The target was an ATP-dependent zinc protease from Moritella, or possibly one domain of it.

Target sequence: MKNTNILQTPKIAIASVLSLVFLNGCAMTQNKANTAIVIQQQAQIETILQQQQQILTTLQSQPDKFSEQDKAIKKLTAQLDDLSTTTQVKKAAPIMVPVIAKTNNDYTNKVLLGQEEWVWFDELQTNFKSRVDTGATTSSLNATEIVKFERDGKDWVKFNLSHKDGSAVFPMEAPVVRTIKIRQTNATDALRRYVVNLPIELGDINTETEFTLADRSRMIFPILLGRTFLKDIAIVDVAQEYTQPKKQATANKKQPTSAKKGAN

Starting minibinder sequence: DDPVISEAAEEQREMRQFLEDLLRRLPGLSPEEKRRRAKEYGESLVAFREAFKGENQAENAELLAIMQAILARVQ

A model of the two together, with the target as the first chain:
């Protein structure tokens, strides 16, 4: 079923027929002038009614809002199923290009990042896919089962960090740096998200940065890196992906207590 | 109302950036990569729409339109 739903012709006739009336005489009586005014008013009224009818027809031709969205989602789902099974595509190894190695200025000290990068969590000895997002102020990570608790008189939070597919779940604990308020559609009260500081590695970047704990399970990237991480550290090339090497686990590091694997 | 951003609006902005970025990158991808990413991003959009039904309807229609433009280029 091929239909370009871009076809809209709101070319309401801008050609008013009022210009077709020619005055034939040099003298107009008061009765002729009053008649011309009434005729013009009737034409204007008819034009308004015609426009109102077009508006009503357009509104009546729109399907129920819920039904239209449901059809669009079902169509999309079917299209995605037709794309067949995903074939694993091996990416070429990252190509290290000498980018900036001349003068000591801000551009020579900044790391070039693509819009997607691997982020290493040393405590977990693993990488997570990240989106580098210059449109976001702060960074966030996919956290579930978030539980606040107290340790030594300070607020702490337990949470699970997981990949998009849920294949592995990594329990974490961190001190709460602060909370932020968010509004959910179904909640009468504002909800709070915790902010934590976590050490991360991304290529040669090794730093602690703030993460808002959010449920990102429906997003493609479990990690979002925002401007507070990027400023003074990185330049983003929107045409690149995975410009930094993916770190490998080392044999000599102590492993954290076992991570739970996702169960089906 | 407060300066607090709604959860739906926050995710909608991220989703829009994902889709627009993929649309921009499509010409440089192999046909197999086009299909793989279109499927991955499309499934994410479906999950977003299910989670936030009834919110930001006009903006969500724009997301669907971008996704359809991606699919049209994937073959």
């Amino acid at each position: 079923m091929k239909n370009t739903n871009i076809l809209q012709t709101p070319k309401i006739a801008i050609a008013s027929v009022l210009s077709l009336v020619f005055l034939n005489g040099c003298a107009m009586t008061q009765n002729k002038a009053n008649t011309a005014i009434v005729i013009q008013q009737q034409a204007q009224i008819e034009t308004i009614l015609q426009q109102q009818q077009q508006i009503l027809t357009t509104l009546q031709s729109q399907p129920d809002k819920f039904s239209e969205q449901d059809k669009a989602i079902k169509k999309l789902t079917a299209q995605l199923d037709d794309l067949s099974t995903t074939t694993q595509v091996k990416k070429a190894a990252p190509i290290m290009v000498p980018v900036i190695a001349k003068t000591n200025n801000d551009y020579t000290n900044k790391v070039l990042l693509g819009q997607e990068e691997w982020v290493w969590f040393d405590e977990l000895q693993t990488n997570f896919k990240s989106r580098v997002d210059t449109g976001a102020t702060t960074s966030s990570l996919n956290a579930t089962e978030i539980v606040k608790f107290e340790r030594d008189g300070k607020d702490w939070v337990k949470f699970n960090l997981s990949h998009k597919d849920g294949s592995a779940v990594f329990p974490m604990e961190a001190p709460v740096v602060r909370t932020i308020k968010i509004r959910q559609t179904n909640a009468t009260d504002a909800l709070r998200r915790y902010v934590v500081n976590l050490p991360i590695e991304l290529g040669d970047i090794n730093t602690e940065t703030e993460f808002t704990l959010a449920d990102r399970s429906r997003m493609i990237f479990p990690i979002l890196l925002g401007r507070t991480f990027l400023k003074d550290i990185a330049i983003v090339d929107v045409a690149q992906e995975y410009t930094q090497p993916k770190k490998q686990a080392t044999a000599n590091k102590k492993q954290p207590t076992s991570a739970k694997k996702g169960a089906n | 109302d407060d300066p607090v951003i709604s959860e739906a609006a926050e995710e909608q902005r991220e989703m829009r950036q994902f889709l627009e970025d993929l649309l921009r990158r499509l010409p440089g991808l192999s046909p197999e990569e086009k299909r793989r990413r279109a499927k991955e991003y499309g499934e994410s959009l479906v999950a977003f729409r299910e989670a936030f039904k009834g919110e930001n309807q006009a903006e969500n229609a724009e997301l669907l339109a971008i996704m359809q433009a991606i699919l049209a280029r994937v073959q």

Nothing here rests on measurement; all structures and all effects on binding are computed predictions.

## Mutant 1: E10T, K39W, A51D and Q57Y

Against the target, the mutant carrying E10T, K39W, A51D and Q57Y was predicted to perform worse than the parent, here the starting design. Binder W39 lay against target L80, L83 and S84, and D51 formed a salt bridge with target R218. Binder Y57 spread over target K65, F66 and Q69, hydrogen bonding to Q69 through its backbone. However, T10 gave up the salt bridge to target R193, and binder E55 lost hold of target T185. These losses may have outweighed the gains, but no single change could be blamed, and none was kept.

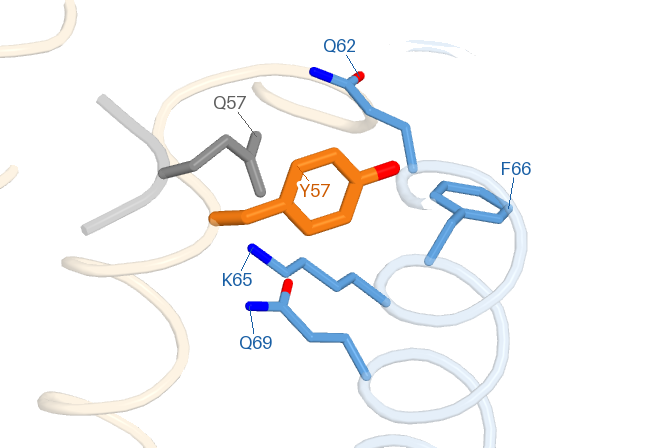
Q57Y beside target Q62, K65, F66 and Q69, with the old side chain in gray, the new one in orange and target residues in blue. Dashes in these pictures mark polar contacts in a single prediction; some don't hold up in repeat predictions, and the text doesn't count them.

## Mutant 2: Q68F

Binding was modelled for Q68F, which neither helped nor hurt. The glutamine, in the binder's third helix, had hydrogen bonded to target Q79. Phenylalanine instead lay among target I55, L59, I73 and L76, and the binder moved, parting its V46 and M67 from target L76. One set of hydrophobic contacts seemed to have been traded for another, and the parent was retained.

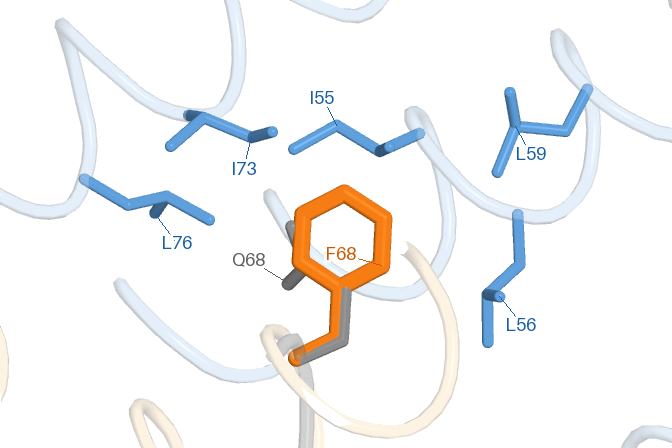
Q68F with target I55, L56, L59, I73 and L76, the old binder superimposed on the new pose.

## Mutant 3: E10R

In the presence of E10R, predicted binding appeared diminished. The glutamate, in the binder's first helix, had formed a salt bridge with target R193, and arginine replaced that attraction with neighboring positive charges. Together with the E10T mutant, this suggested that an acidic side chain was valuable here. The change was discarded.

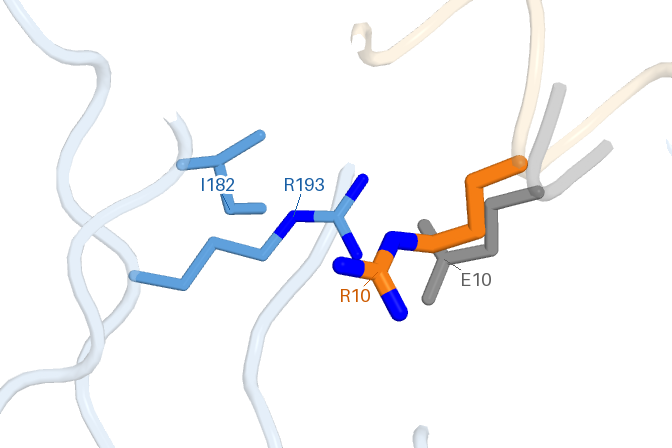
E10R beside target I182 and R193.

## Mutant 4: R35A

The R35A mutant was predicted to perform on par with the parent. The arginine, in the binder's second helix, had rested against target L83, whereas alanine touched target T87. With no salt bridge to lose, the long side chain appeared dispensable, although the change was not adopted.

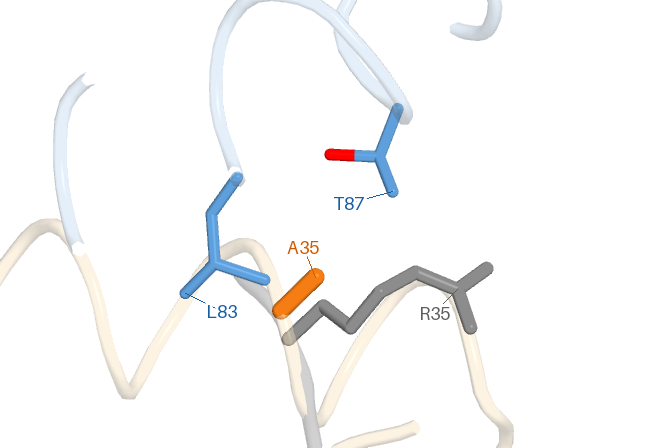
R35A with target L83 and T87.

## Mutant 5: Q57M

Modelling indicated that Q57M hurt binding. The glutamine, in the binder's third helix, had hydrogen bonded to target Q69. Methionine met target I37, V38 and Q41 in an altered binding arrangement, while binder F18, Y41 and S44 lost contacts along target R218 to I220. As with the earlier tyrosine, the polar amide may have suited this site better than a more hydrophobic group. The parent stood.

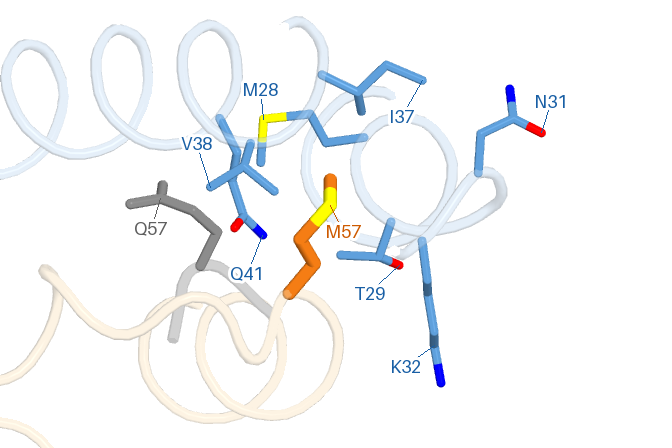
Q57M near target I37, V38 and Q41, with the old binder overlaid on the new pose.

## Mutant 6: M15W and E33K

With M15W and E33K present, predicted binding appeared unaffected. In the binder's first helix, tryptophan preserved the methionine's contact with target M219 and extended it to I220. Binder position 33 went from no lasting contact to merely grazing target E241. The added hydrophobic contact may have been offset by lost hydrogen bonds, including that from binder S44 to the target R218 backbone. Neither change was kept.

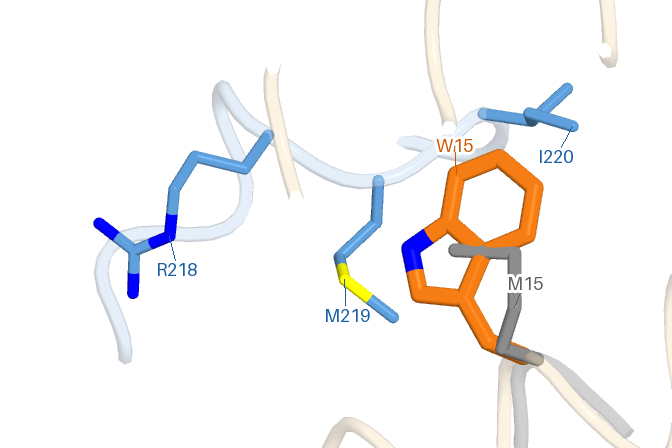
M15W beside target R218, M219 and I220.

## Mutant 7: E11Q

Against the target, the E11Q mutant was predicted to outperform the parent. The glutamate, in the binder's first helix, had formed a salt bridge with target R218. Glutamine still hydrogen bonded to R218, but also bonded to the backbone of target D215 and lay against M219. An amide can both donate and accept hydrogen bonds, which probably suited this loop better than a carboxylate that can only accept them. This mutant became the parent.

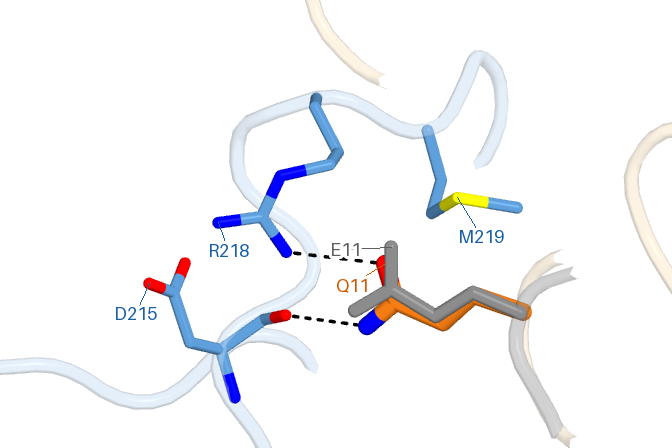
E11Q with target D215, R218 and M219.

## Mutant 8: K34R

Binding was computed for K34R, which made no appreciable difference. Neither lysine nor arginine at this position in the binder's second helix engaged the target consistently. A charge-preserving exchange away from the interface would be expected to matter little, and the parent was unchanged.

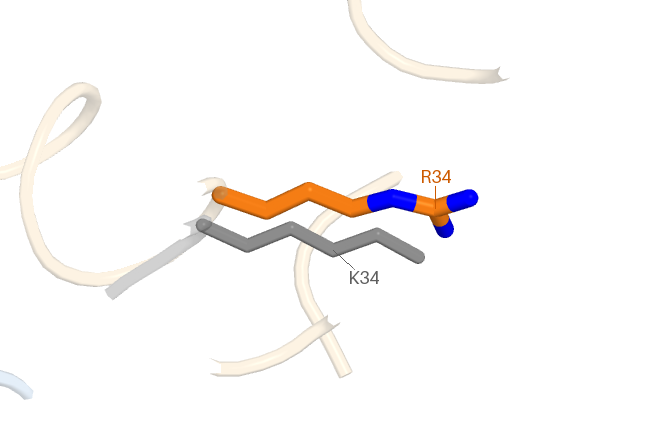
K34R, with no target residue near enough to be drawn.

## Mutant 9: Q17R and R49L

In the presence of Q17R and R49L, predicted binding appeared enhanced. Binder Q17 had only brushed target R131 and D133, whereas arginine lay against D133 and G135 and formed a salt bridge with D133, taking over from binder R13. In the second helix, L49 kept the contact with target I73 but surrendered the salt bridge to D70, which binder K53 then supplied. Each new side chain plausibly matched its partner, base to acid and leucine to isoleucine, but their contributions could not be separated. Both were carried into the new parent.

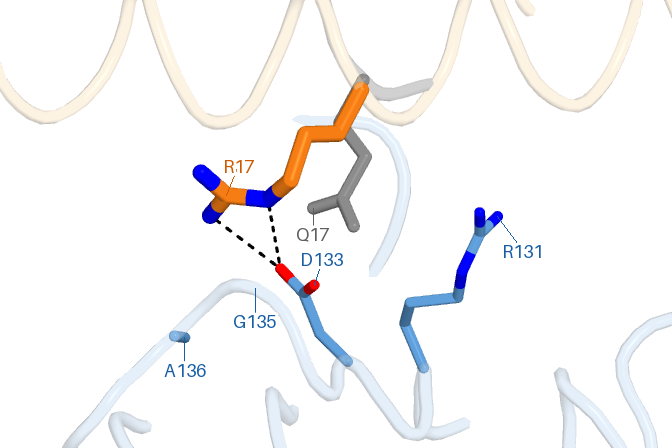
Q17R with target R131, D133, G135 and A136.

## Mutant 10: E7S, E10K, E43L and L45Q

The mutant combining E7S, E10K, E43L and L45Q was predicted to perform far worse than the parent. It could not be placed reliably on the target, so only the parent's contacts offered clues. Binder E7 had formed salt bridges with target R193 and R218, and E10 with R193. Binder L45 had rested on target L76, while E43 scarcely reached target L80. Removing acids from a basic patch while making a hydrophobic contact polar probably compounded the damage. All the changes were discarded.

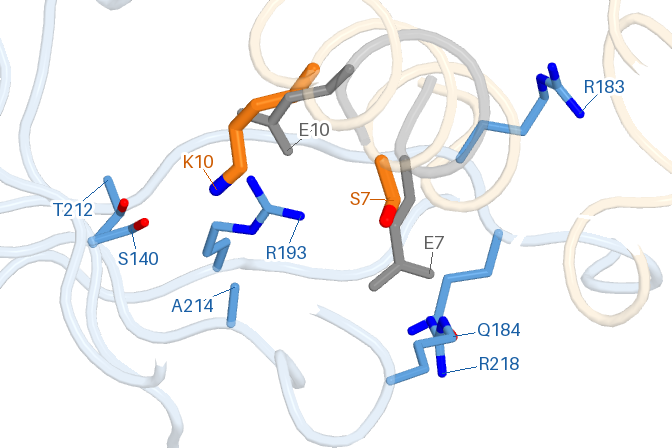
E7S and E10K, overlaid on the parent's pose, near target R183, Q184, R193 and R218.

## Mutant 11: L64M and Q75S

Binding was modelled for L64M with Q75S, which together neither helped nor hurt. In the binder's third helix, methionine touched target A72 just as leucine had, and the terminal position 75 made no persistent contact as either glutamine or serine. The hydrophobic side chains seemed interchangeable, and the parent was retained.

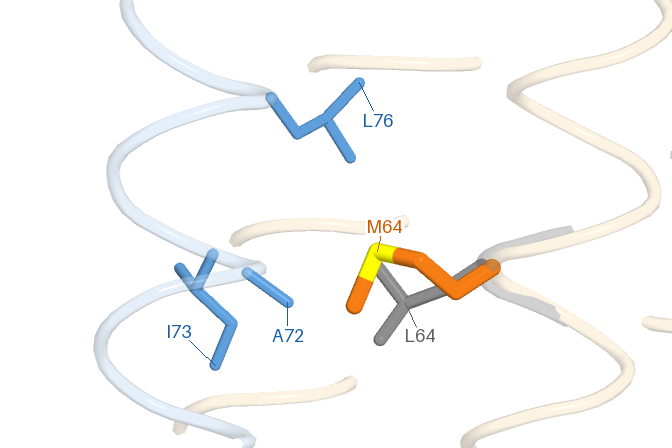
L64M beside target A72, I73 and L76.

## Mutant 12: F18Y

With F18Y present, predicted binding appeared essentially unaltered. The phenylalanine, in the binder's first helix, had lain against target R131, I220, F221 and L224, and tyrosine preserved these contacts except that with L224. The shared aromatic ring presumably did the work, with the hydroxyl merely tolerated. The parent stayed in place.

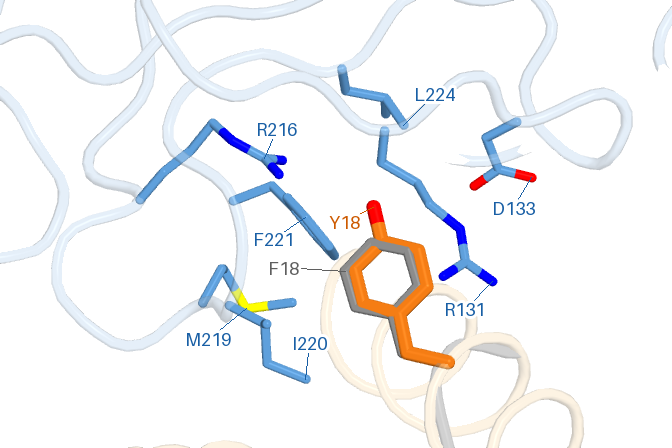
F18Y among target residues including R131, I220, F221 and L224.

## Mutant 13: F48P

Against the target, the F48P mutant was predicted to fall short of the parent. The phenylalanine, in the binder's second helix, had touched target M219. Proline met target R218 instead, the binder was repositioned, and its L45 and V46 came away from target L76. Proline lacks the backbone amide hydrogen that a helix uses, so distortion of this helix was a likely cause. The change was discarded.

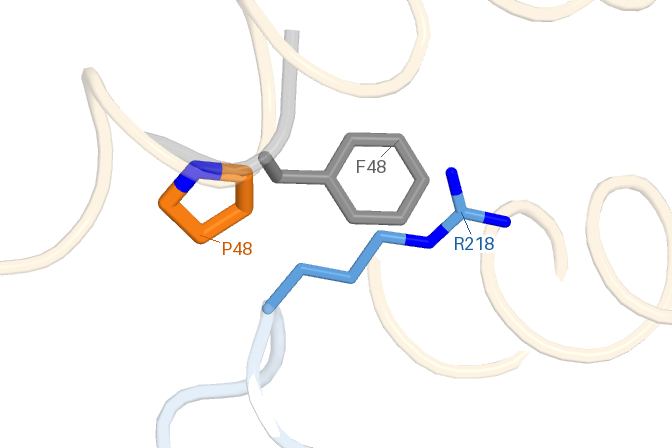
F48P beside target R218, with the old binder superimposed on the new pose.

## Mutant 14: E32A

Modelling indicated that E32A neither aided nor hindered binding. The glutamate, in the binder's second helix, had made only marginal contact with target V89, and alanine settled against the same residue. The position appeared peripheral, and the change was not adopted.

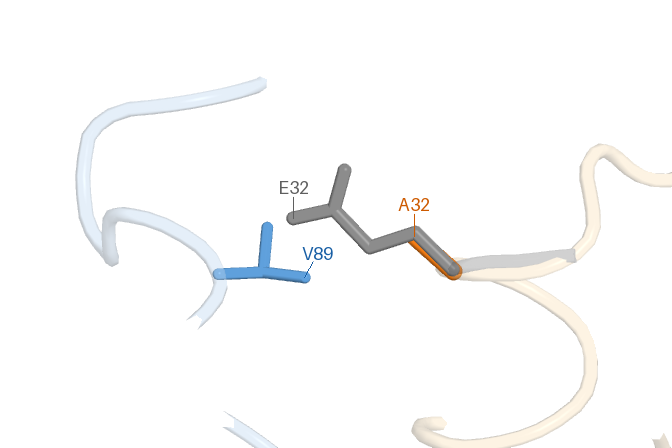
E32A beside target V89.

## Mutant 15: R17K, R24I, F52W and Q68Y

In the presence of R17K, R24I, F52W and Q68Y, predicted binding appeared reduced. Binder K17 lost the arginine's salt bridge to target D133 and sat near the like charge of target R131, although binder R13 resumed pairing with D133. Binder position 24 stayed out of contact, and W52 met target R218 as phenylalanine had. Binder Y68 exchanged the hydrogen bond to target Q79 for one to the L76 backbone, lying along K75, L76 and Q79. R17K was a plausible cause, but it was not isolated, and the parent was retained.

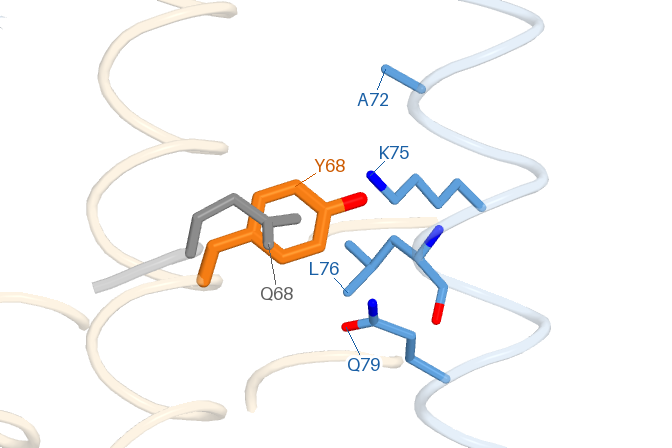
Q68Y with target A72, K75, L76 and Q79.

## Mutant 16: F18Y, K34R, E40K and F48M

The mutant carrying F18Y, K34R, E40K and F48M was predicted to perform better than the parent. Binder Y18 retained contact with target R131 and I220 but not F221 or L224, and R34 remained clear of the target. Binder K40 lay against target I220, which the glutamate had only skimmed, despite approaching the like charge of target K129. Binder M48 touched target R218 rather than M219, as proline had, but with a side chain well suited to a helix. Because F18Y and K34R had each been neutral alone, E40K, F48M or the combination seemed responsible, though the contacts did not clearly explain the gain. All four changes were kept.

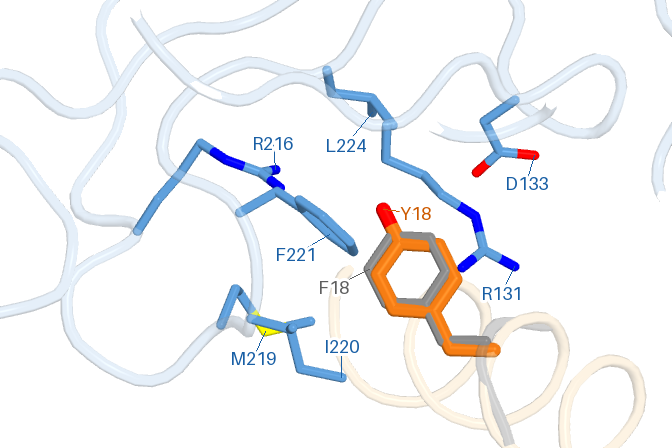
F18Y among target residues including R131, M219, I220 and F221.

## The resulting design

The best design carried E11Q, Q17R, F18Y, K34R, E40K, F48M and R49L. It was predicted to bind far better than the starting design, with a confidently modelled interface.

Final sequence: DDPVISEAAEQQREMRRYLEDLLRRLPGLSPEERRRRAKKYGESLVAMLEAFKGENQAENAELLAIMQAILARVQ

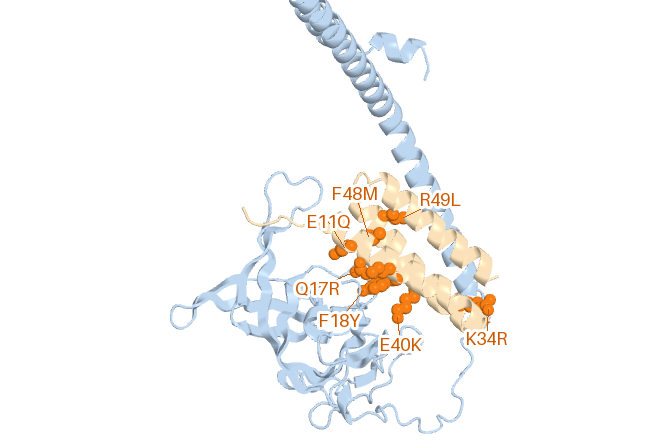
The final complex, with the target in pale blue, the binder in pale orange and side chains that differ from the start as orange spheres.

## What the predictions favored

The clearest preferences lay in the binder's first helix: glutamate at position 10 to pair with target R193, and glutamine at 11 to hydrogen bond with the loop at target D215 and R218. Arginine at 17, facing target D133, was supported only in combination with other changes. Either phenylalanine or tyrosine served at 18, against target R131 and I220. The model also retained backbone hydrogen bonds from binder I5 and E7 to target K181 and R183, and salt bridges from binder E14, D21 and R37 to target R216, R131 and E116, respectively, although their importance was not tested separately.

Elsewhere, the favored design placed hydrophobic side chains at binder positions 45, 46, 49 and 67 against target I73 and L76, with binder K40 against target I220 and binder M48 against target R218. Binder positions 32, 34, 35, 64 and 75 tolerated the substitutions tried. The predictions argued against a positive charge at position 10, proline at 48 and methionine at 57, and more tentatively against losing the acid at 7 or making position 45 polar. Larger aromatic side chains often added contacts without improving predicted binding, so matching charges and hydrogen bonding partners appeared a better guide than adding bulk.